The binder covered a mostly helical surface of an ANR family transcriptional regulator from Pectobacterium, where exposed tryptophan, phenylalanine and leucine side chains lay among arginines, lysines and acidic residues. It was a helical minibinder of 93 residues. Every structure and binding effect described here was predicted by computer, not measured.

Target sequence: MYLGVKINTAYLTAANHAAEYERARDFTQAKMMWLAALRHANTKDSGWCELRAEFCEKWVNKIEVTNG

Starting binder: SENLSEEEAEKIIEKAAKILKELAEKYIEEIEELIEKAEEKGNEDIAEDLKILLRSAKVAIENAEGRNVSGIKIFFLVGTLAPHIEDIAIILQ

A model of the two together, with the target as the first chain:
């Protein structure tokens, strides 16, 4: 865990915020935070960040319509 | 400091990562079931969104599998999957 993230505090901070926003169902802010994490992501993490941002973008309107 | 050696801390981290991986794999199975349900009900847009979520979960597990103590990505994954599964299960009822 720690050995792979020696200097990437900006990534971890942004990704943690993105996850918090997803749990709060604030997909607009979650998408923004995944894109912020992407700016600091290494090659392995960039694909993950892109997929989560894409999900948040598509899901933001579906939750609002469904839940009222 | 007083309660944990470096070896004990590593063992705890490794065990937590294994538990999180097993939980993530369980949630993947639940997402796959929800994709099938969405397709059966003709909710194609929901099914496509779930496939994106499913791919992100698989990428996170694959990226973490080479490091027993590297569970941060799995931690973020597990912390976000359950709410989506709950919401989608309600939508598809």
């Amino acid at each position: 865990m720690y050995l792979g993230v020696k200097i990437n505090t900006a990534y971890l901070t942004a990704a943690n915020h993105a996850a918090e926003y997803e749990r709060a169902r604030d997909f607009t802010q979650a998408k923004m935070m995944w894109l912020a994490a992407l700016r600091h992501a290494n090659t392995k993490d960039s694909g993950w960040c892109e997929l989560r941002a894409e999900f948040c973008e598509k899901w933001v309107n579906k939750i609002e319509v469904t839940n009222g | 400091s007083e309660n944990l050696s470096e070896e004990e801390a590593e063992k705890i981290i490794e065990k937590a990562a294994k538990i999180l991986k097993e939980l993530a794999e369980k949630y993947i199975e639940e997402i796959e079931e929800l994709i099938e349900k969405a397709e059966e009900k003709g909710n194609e847009d929901i099914a496509e969104d779930l496939k994106i979520l499913l791919r992100s979960a698989k990428v996170a597990i694959e990226n973490a599998e080479g490091r027993n103590v590297s569970g941060i990505k799995i931690f973020f994954l597990v912390g976000t999957l359950a709410p989506h599964i709950e919401d989608i299960a309600i939508i598809l009822q």

Each variant was built on and compared with the reference, the best design up to that point. Its mutations were carried forward only if it ranked better.

## Variant 1: V69G+P83S

Binder V69, in helix 3, had no steady contact with the target, while P83, in helix 4, grazed target R23 and R25. The variant ranked better and became the reference. G69 lightly touched target D45, and S83 brushed the same arginines as the proline had. Such faint contacts did not explain the gain.

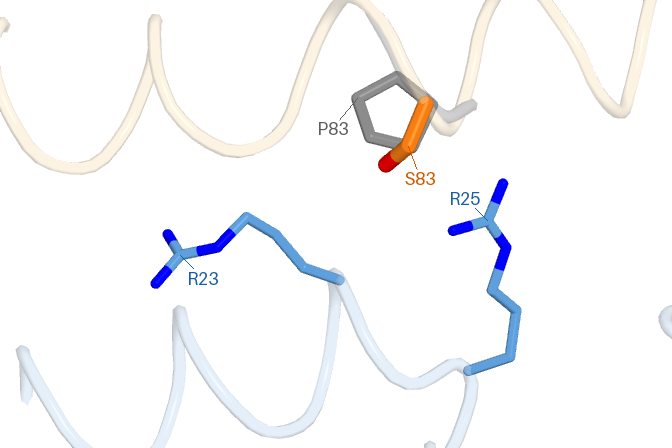
P83S beside target R23 and R25, with the old side chain gray, the new one orange and target residues blue. Here and below, any dashes link polar atoms that lie close in one sampled model; the description keeps to bonds found in a majority of the models.

## Variant 2: R67K+S70E+I72L+T80S

Binder loop residue R67 had no lasting contact. S70 rested on target K44, I72 on target L12, and T80 on target A19 and E22, with a hydrogen bond to R52. This combination ranked worse. S80 hydrogen-bonded to target E22 and R52 but left A19, and E70 and L72 barely reached their partners. Lost packing may have outweighed the added polar contacts.

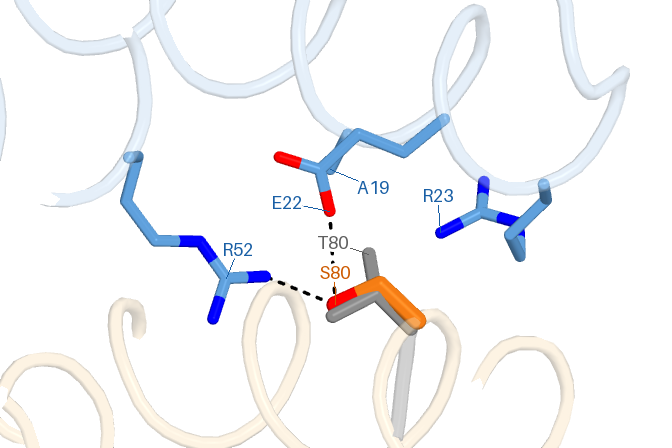
T80S with target A19, E22, R23 and R52.

## Variant 3: E10H+A60F+D87I

Binder E10, in helix 1, had no steady partner. A60, in helix 2, lay against target W48, and D87, in helix 4, formed a salt bridge with target R25 and touched I63. The mutations were predicted to be strongly deleterious. The binder could no longer be placed confidently, so crowding by F60 and loss of the salt bridge were only possible causes.

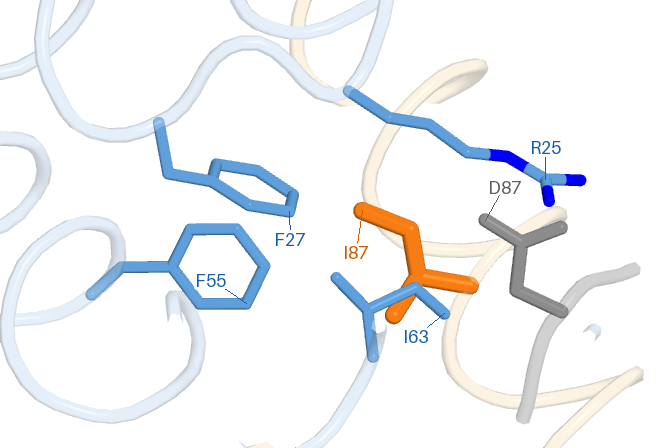
D87I with target R25, F27, F55 and I63.

## Variant 4: S70H+L81E+S83I+I90K

Binder S70 touched target K44, S83 skimmed target R23 and R25, and L81 and I90, in helix 4, had no stable contacts. By the model, this variant was more likely to bind, and it became the reference. E81 formed a salt bridge with target R52, and I83 packed against target R23. H70 grazed target N42 and D45, while K90 stayed free. The gain plausibly came from two ways of engaging arginine: pairing with its charge and covering its hydrocarbon stem.

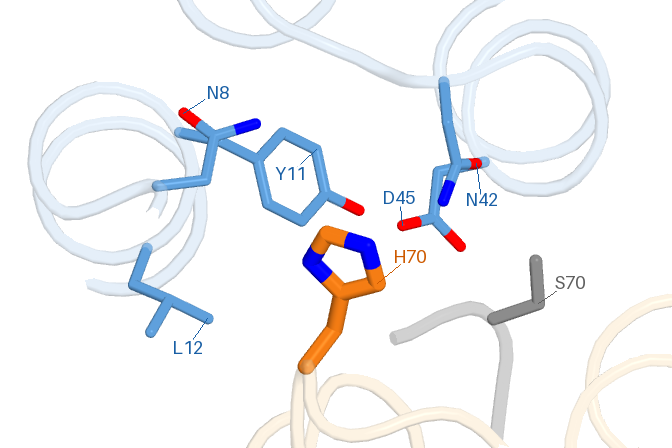
S70H, with the old binder laid onto the new pose, near target N8, Y11, L12, N42 and D45.

## Variant 5: K51E+R67G+K73L

None of these binder residues steadily touched the target in the reference, although K73 had paired with target D45 in the starting design. The set was predicted to be beneficial and was carried forward. The replacements made no steady contacts either, but binder F75 now packed against target R52, and V78 against target R23. Removing positive charge may have eased the approach to these arginines.

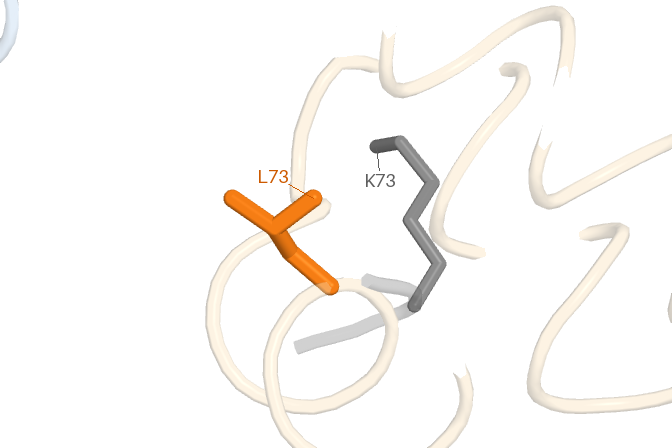
K73L, with no target residue close enough to be drawn.

## Variant 6: V59M+N63L

In binder helix 2, V59 touched target W48 and L51, and N63 hydrogen-bonded to the backbone of target K44. The pair was predicted to be neutral and was not kept. M59 additionally reached target G47, while L63 lay against target K44 and W48. Extra nonpolar contact may have offset the lost hydrogen bond.

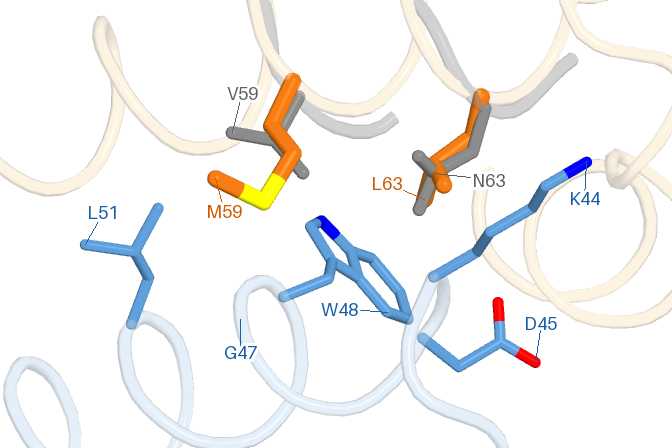
V59M+N63L with target K44, D45, G47, W48 and L51.

## Variant 7: I52F+S56D+H70I+I72L

Binder I52 nestled among target L51, E54, F55 and K58, and S56 hydrogen-bonded to target R52. H70 touched target L12, and I72 grazed target W48. The variant ranked far worse. The binder shifted, F52 retained only target E54 and K58, and I70 lost contact. D56 gained a salt bridge to target R52 and L72 packed against W48, apparently too little to repay the disturbed fit.

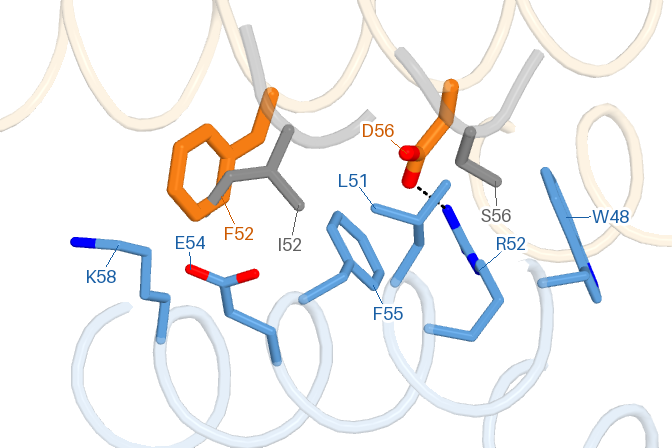
I52F+S56D with target W48, L51, R52, E54, F55 and K58.

## Variant 8: I13Y+S56W+F75G+V78E

Binder I13 touched target L3, and S56 met target W48, L51 and R52. F75 lay on target W48 and R52, and V78 on target R23. Binding became much less likely, by the model. In a shifted pose, Y13 touched target V5 and W56 lay on target L51 and R52, while G75 and E78 had no steady partners. Bulk at position 56 and lost helix 3 packing could both have contributed.

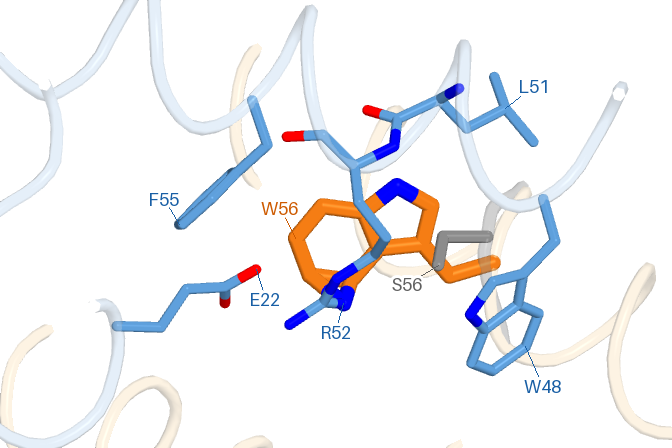
S56W with target E22, W48, L51, R52 and F55.

## Variant 9: E10L+L53V

Binder E10 brushed target L3, and L53, in helix 2, packed against target F55. These mutations ranked far worse. V53 still reached target F55, but L10 had no steady contact and binder F75 left target R52. Valine, shorter and less suited to helices than leucine, may have altered the binder's own packing.

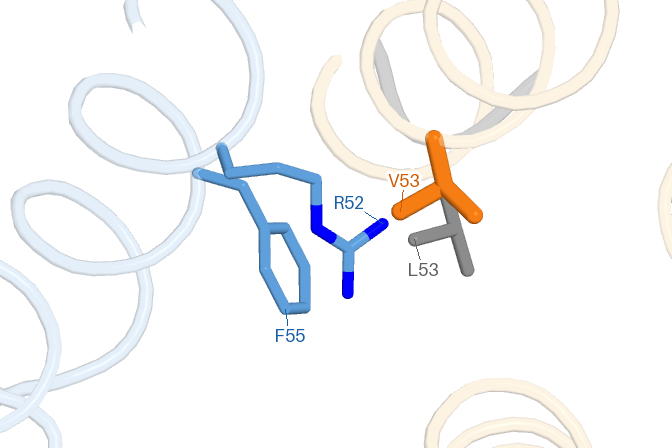
L53V with target R52 and F55.

## Variant 10: N68E+E81Y+H84F

Binder loop residue N68 hydrogen-bonded to target N42 and D45, E81 paired with target R52, and H84 hydrogen-bonded to target E22 while touching F27 and F55. The predicted effect was strongly deleterious. The binder moved, and E68 rested on target K44. Y81 replaced the salt bridge with a hydrogen bond and packing, and F84 kept its neighbours but lost its hydrogen bond. Packing seemed a poor substitute for matched polar groups.

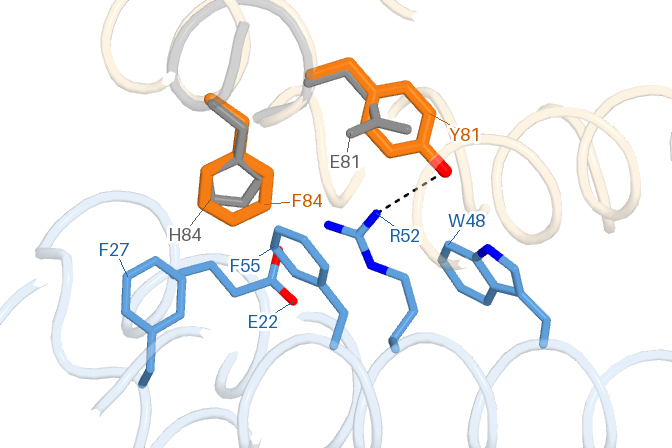
E81Y+H84F with target E22, F27, W48, R52 and F55.

## Variant 11: I74Y+I83V+I88L

Binder I74 barely reached target N16, whereas I83 packed against target R23 and I88 against target W59. The model made this variant far less likely to bind. V83 and L88 kept those partners and Y74 grazed target W48, but binder F75 and V78 lost their arginine contacts. The damage may have been indirect, through helix 3.

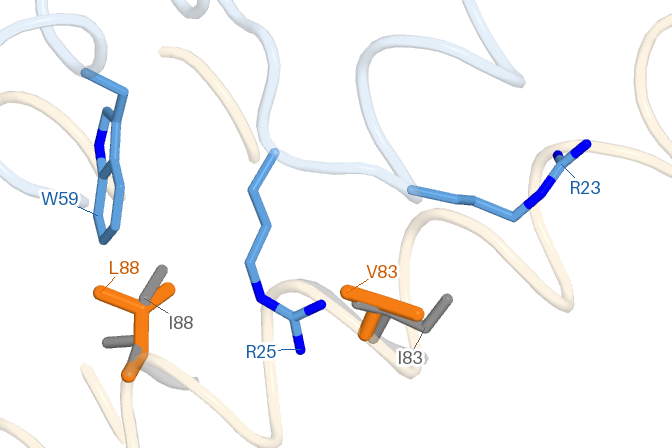
I83V+I88L with target R23, R25 and W59.

## Variant 12: D49Y+I52L

In helix 2, binder D49 formed a salt bridge with target K62 and a hydrogen bond with W59, while I52 touched target L51, E54, F55 and K58. The pair ranked far worse. The pose changed, Y49 hydrogen-bonded to the backbone of target K58, and L52 kept only target E54 and F55. Losing the charge, isoleucine's shape, or both probably loosened the fit.

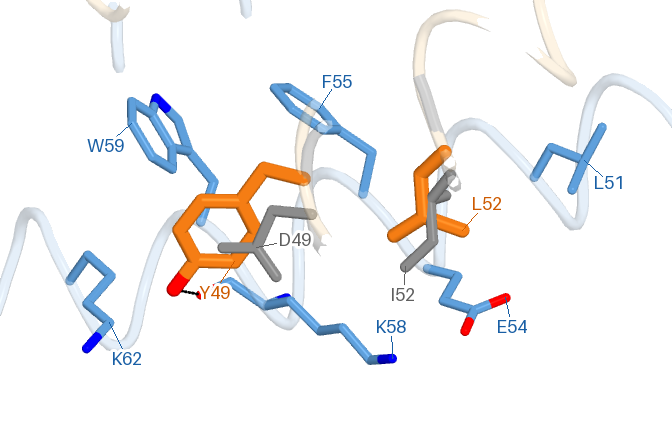
D49Y+I52L with target L51, E54, F55, K58, W59 and K62.

## Variant 13: I52L+L53M

Binder I52 and L53 shared target F55, with I52 also reaching L51, E54 and K58. Replacing both was predicted to be highly deleterious. M53 stayed on target F55, but L52 lost target L51 and F55. Since leucine and isoleucine differ only in branching, shape probably mattered, although the methionine could have contributed.

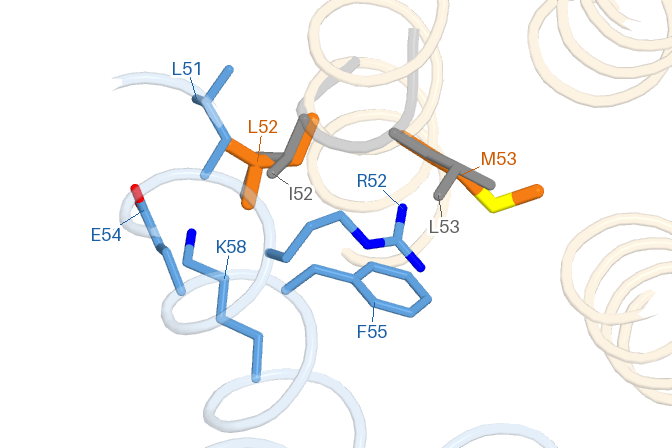
I52L+L53M with target L51, R52, E54, F55 and K58.

## Variant 14: I46Q+G71Y

Binder I46, in helix 2, lay on target W59, and G71, in helix 3, skimmed target Y11 and L12. The result ranked far worse. Q46 hardly touched the tryptophan, Y71 found no steady partner, and the binder shifted, detaching its F75 and V78. Polar glutamine likely covered the ring poorly, and tyrosine may not have fitted in glycine's place.

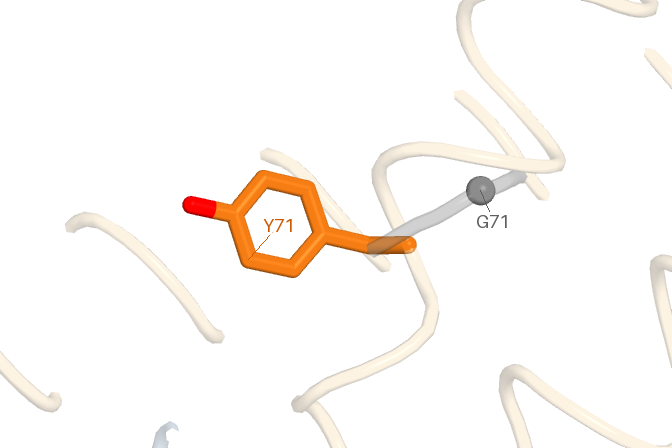
G71Y, with the old binder laid onto the new pose and no target residue near enough to be drawn.

## Variant 15: I19E+F75R+T80V

Binder I19, in helix 1, had no steady target contact. F75 covered target W48 and R52, and T80 touched target E22 and hydrogen-bonded to R23. The variant was less likely to bind, by the model. Neither E19 nor R75 engaged the target, and V80 added target A19 but lost the hydrogen bond. Removing the aromatic ring or the hydroxyl could account for the decline.

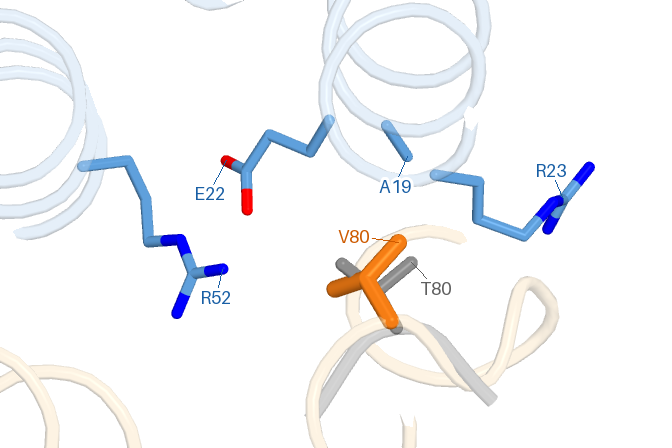
T80V with target A19, E22, R23 and R52.

## Variant 16: D49E+T80F

Binder D49 made polar bonds to target W59 and K62, as T80 did to target R23. Together the mutations were predicted to be strongly deleterious. In a displaced pose, E49 touched target K58 and W59, and F80 touched target A19 and R23, but those bonds were gone. Both replacements may have been too long for their sites.

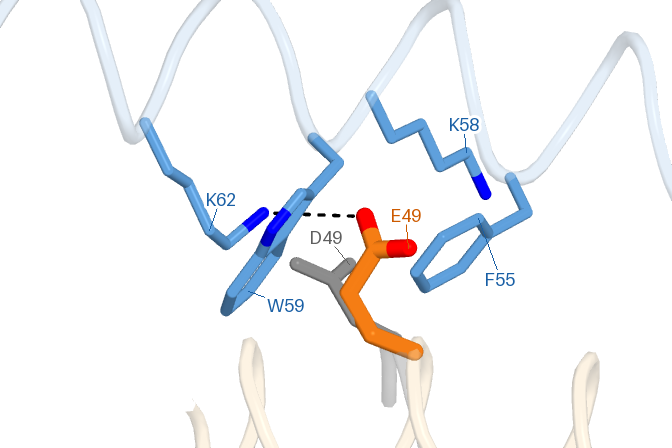
D49E with target F55, K58, W59 and K62.

## Variant 17: I46V+L53F+A60F+N63I

Along binder helix 2, I46 touched target W59, L53 touched target F55, A60 grazed target W48, and N63 bonded to the backbone of target K44. This set ranked far worse. V46 and F53 kept their partners, and binder F60 and I63 packed against target W48, but binder D49 lost its hydrogen bond to target W59. The added rings may have crowded the helix.

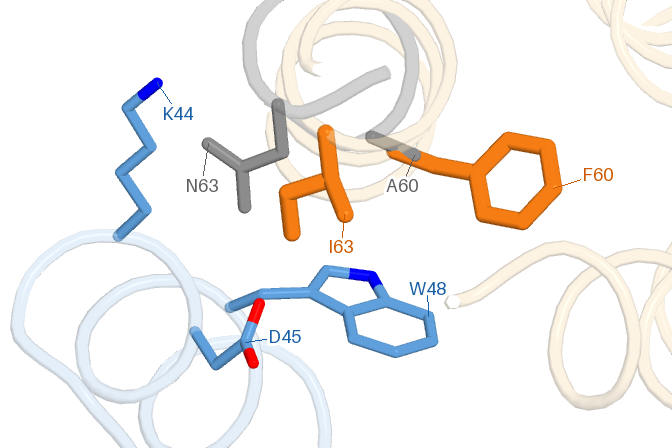
A60F+N63I with target K44, D45 and W48.

## Variant 18: D45N+I83R

The binder's D45 lightly touched target K62, and I83 lay against target R23. By the model, binding was less likely. N45 remained a marginal contact. R83 hydrogen-bonded to the backbone of target R23 but brought its positive charge close to target R25, so repulsion was a likely cost.

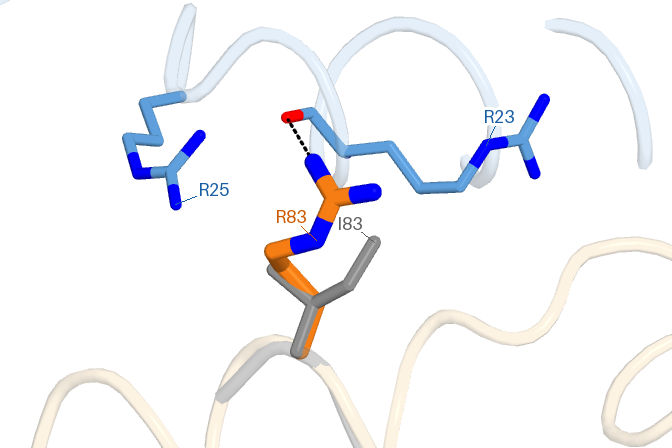
I83R with target R23 and R25.

## The resulting design

Variant 5 was the best design overall. It carried K51E+R67G+V69G+S70H+K73L+L81E+P83I+I90K relative to the start, ranked far better than that design, and had a confidently predicted interface.

Final binder: SENLSEEEAEKIIEKAAKILKELAEKYIEEIEELIEKAEEKGNEDIAEDLEILLRSAKVAIENAEGGNGHGILIFFLVGTEAIHIEDIAKILQ

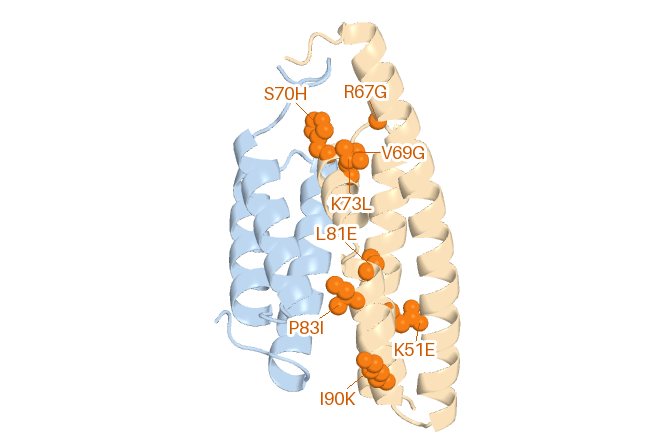
The whole final complex, with the target pale blue, the binder pale orange and side chains that differ from the start as orange spheres.

Because mutations always came in groups, preferences at single positions remained inferences. In binder helix 2, the predictions favored closely fitted aliphatic side chains: I46 on target W59, I52 among target L51, E54, F55 and K58, and L53 on target F55. They also favored short D49 beside target W59 and K62, and small residues at 56 and 60. Binder positions 59 and 63 tolerated methionine and leucine together.

In helices 3 and 4, the predictions favored engaging the target's arginines. Acidic E81 and D87 paired with target R52 and R25, aromatic F75 covered target W48 and R52, and V78, T80 and I83 gathered around target R23. Binder H84 combined packing with a hydrogen bond to target E22, while I88 and I91 helped cover target W59.

The predictions disfavored added bulk at 56, 60, 71 or 80, positive charge near target R25, and changes that pulled binder F75 off target R52. Even conservative replacements at binder positions 49, 52 and 53 appeared only in variants that ranked far worse, suggesting that this surface called for side chains matched in length and branching as well as chemistry.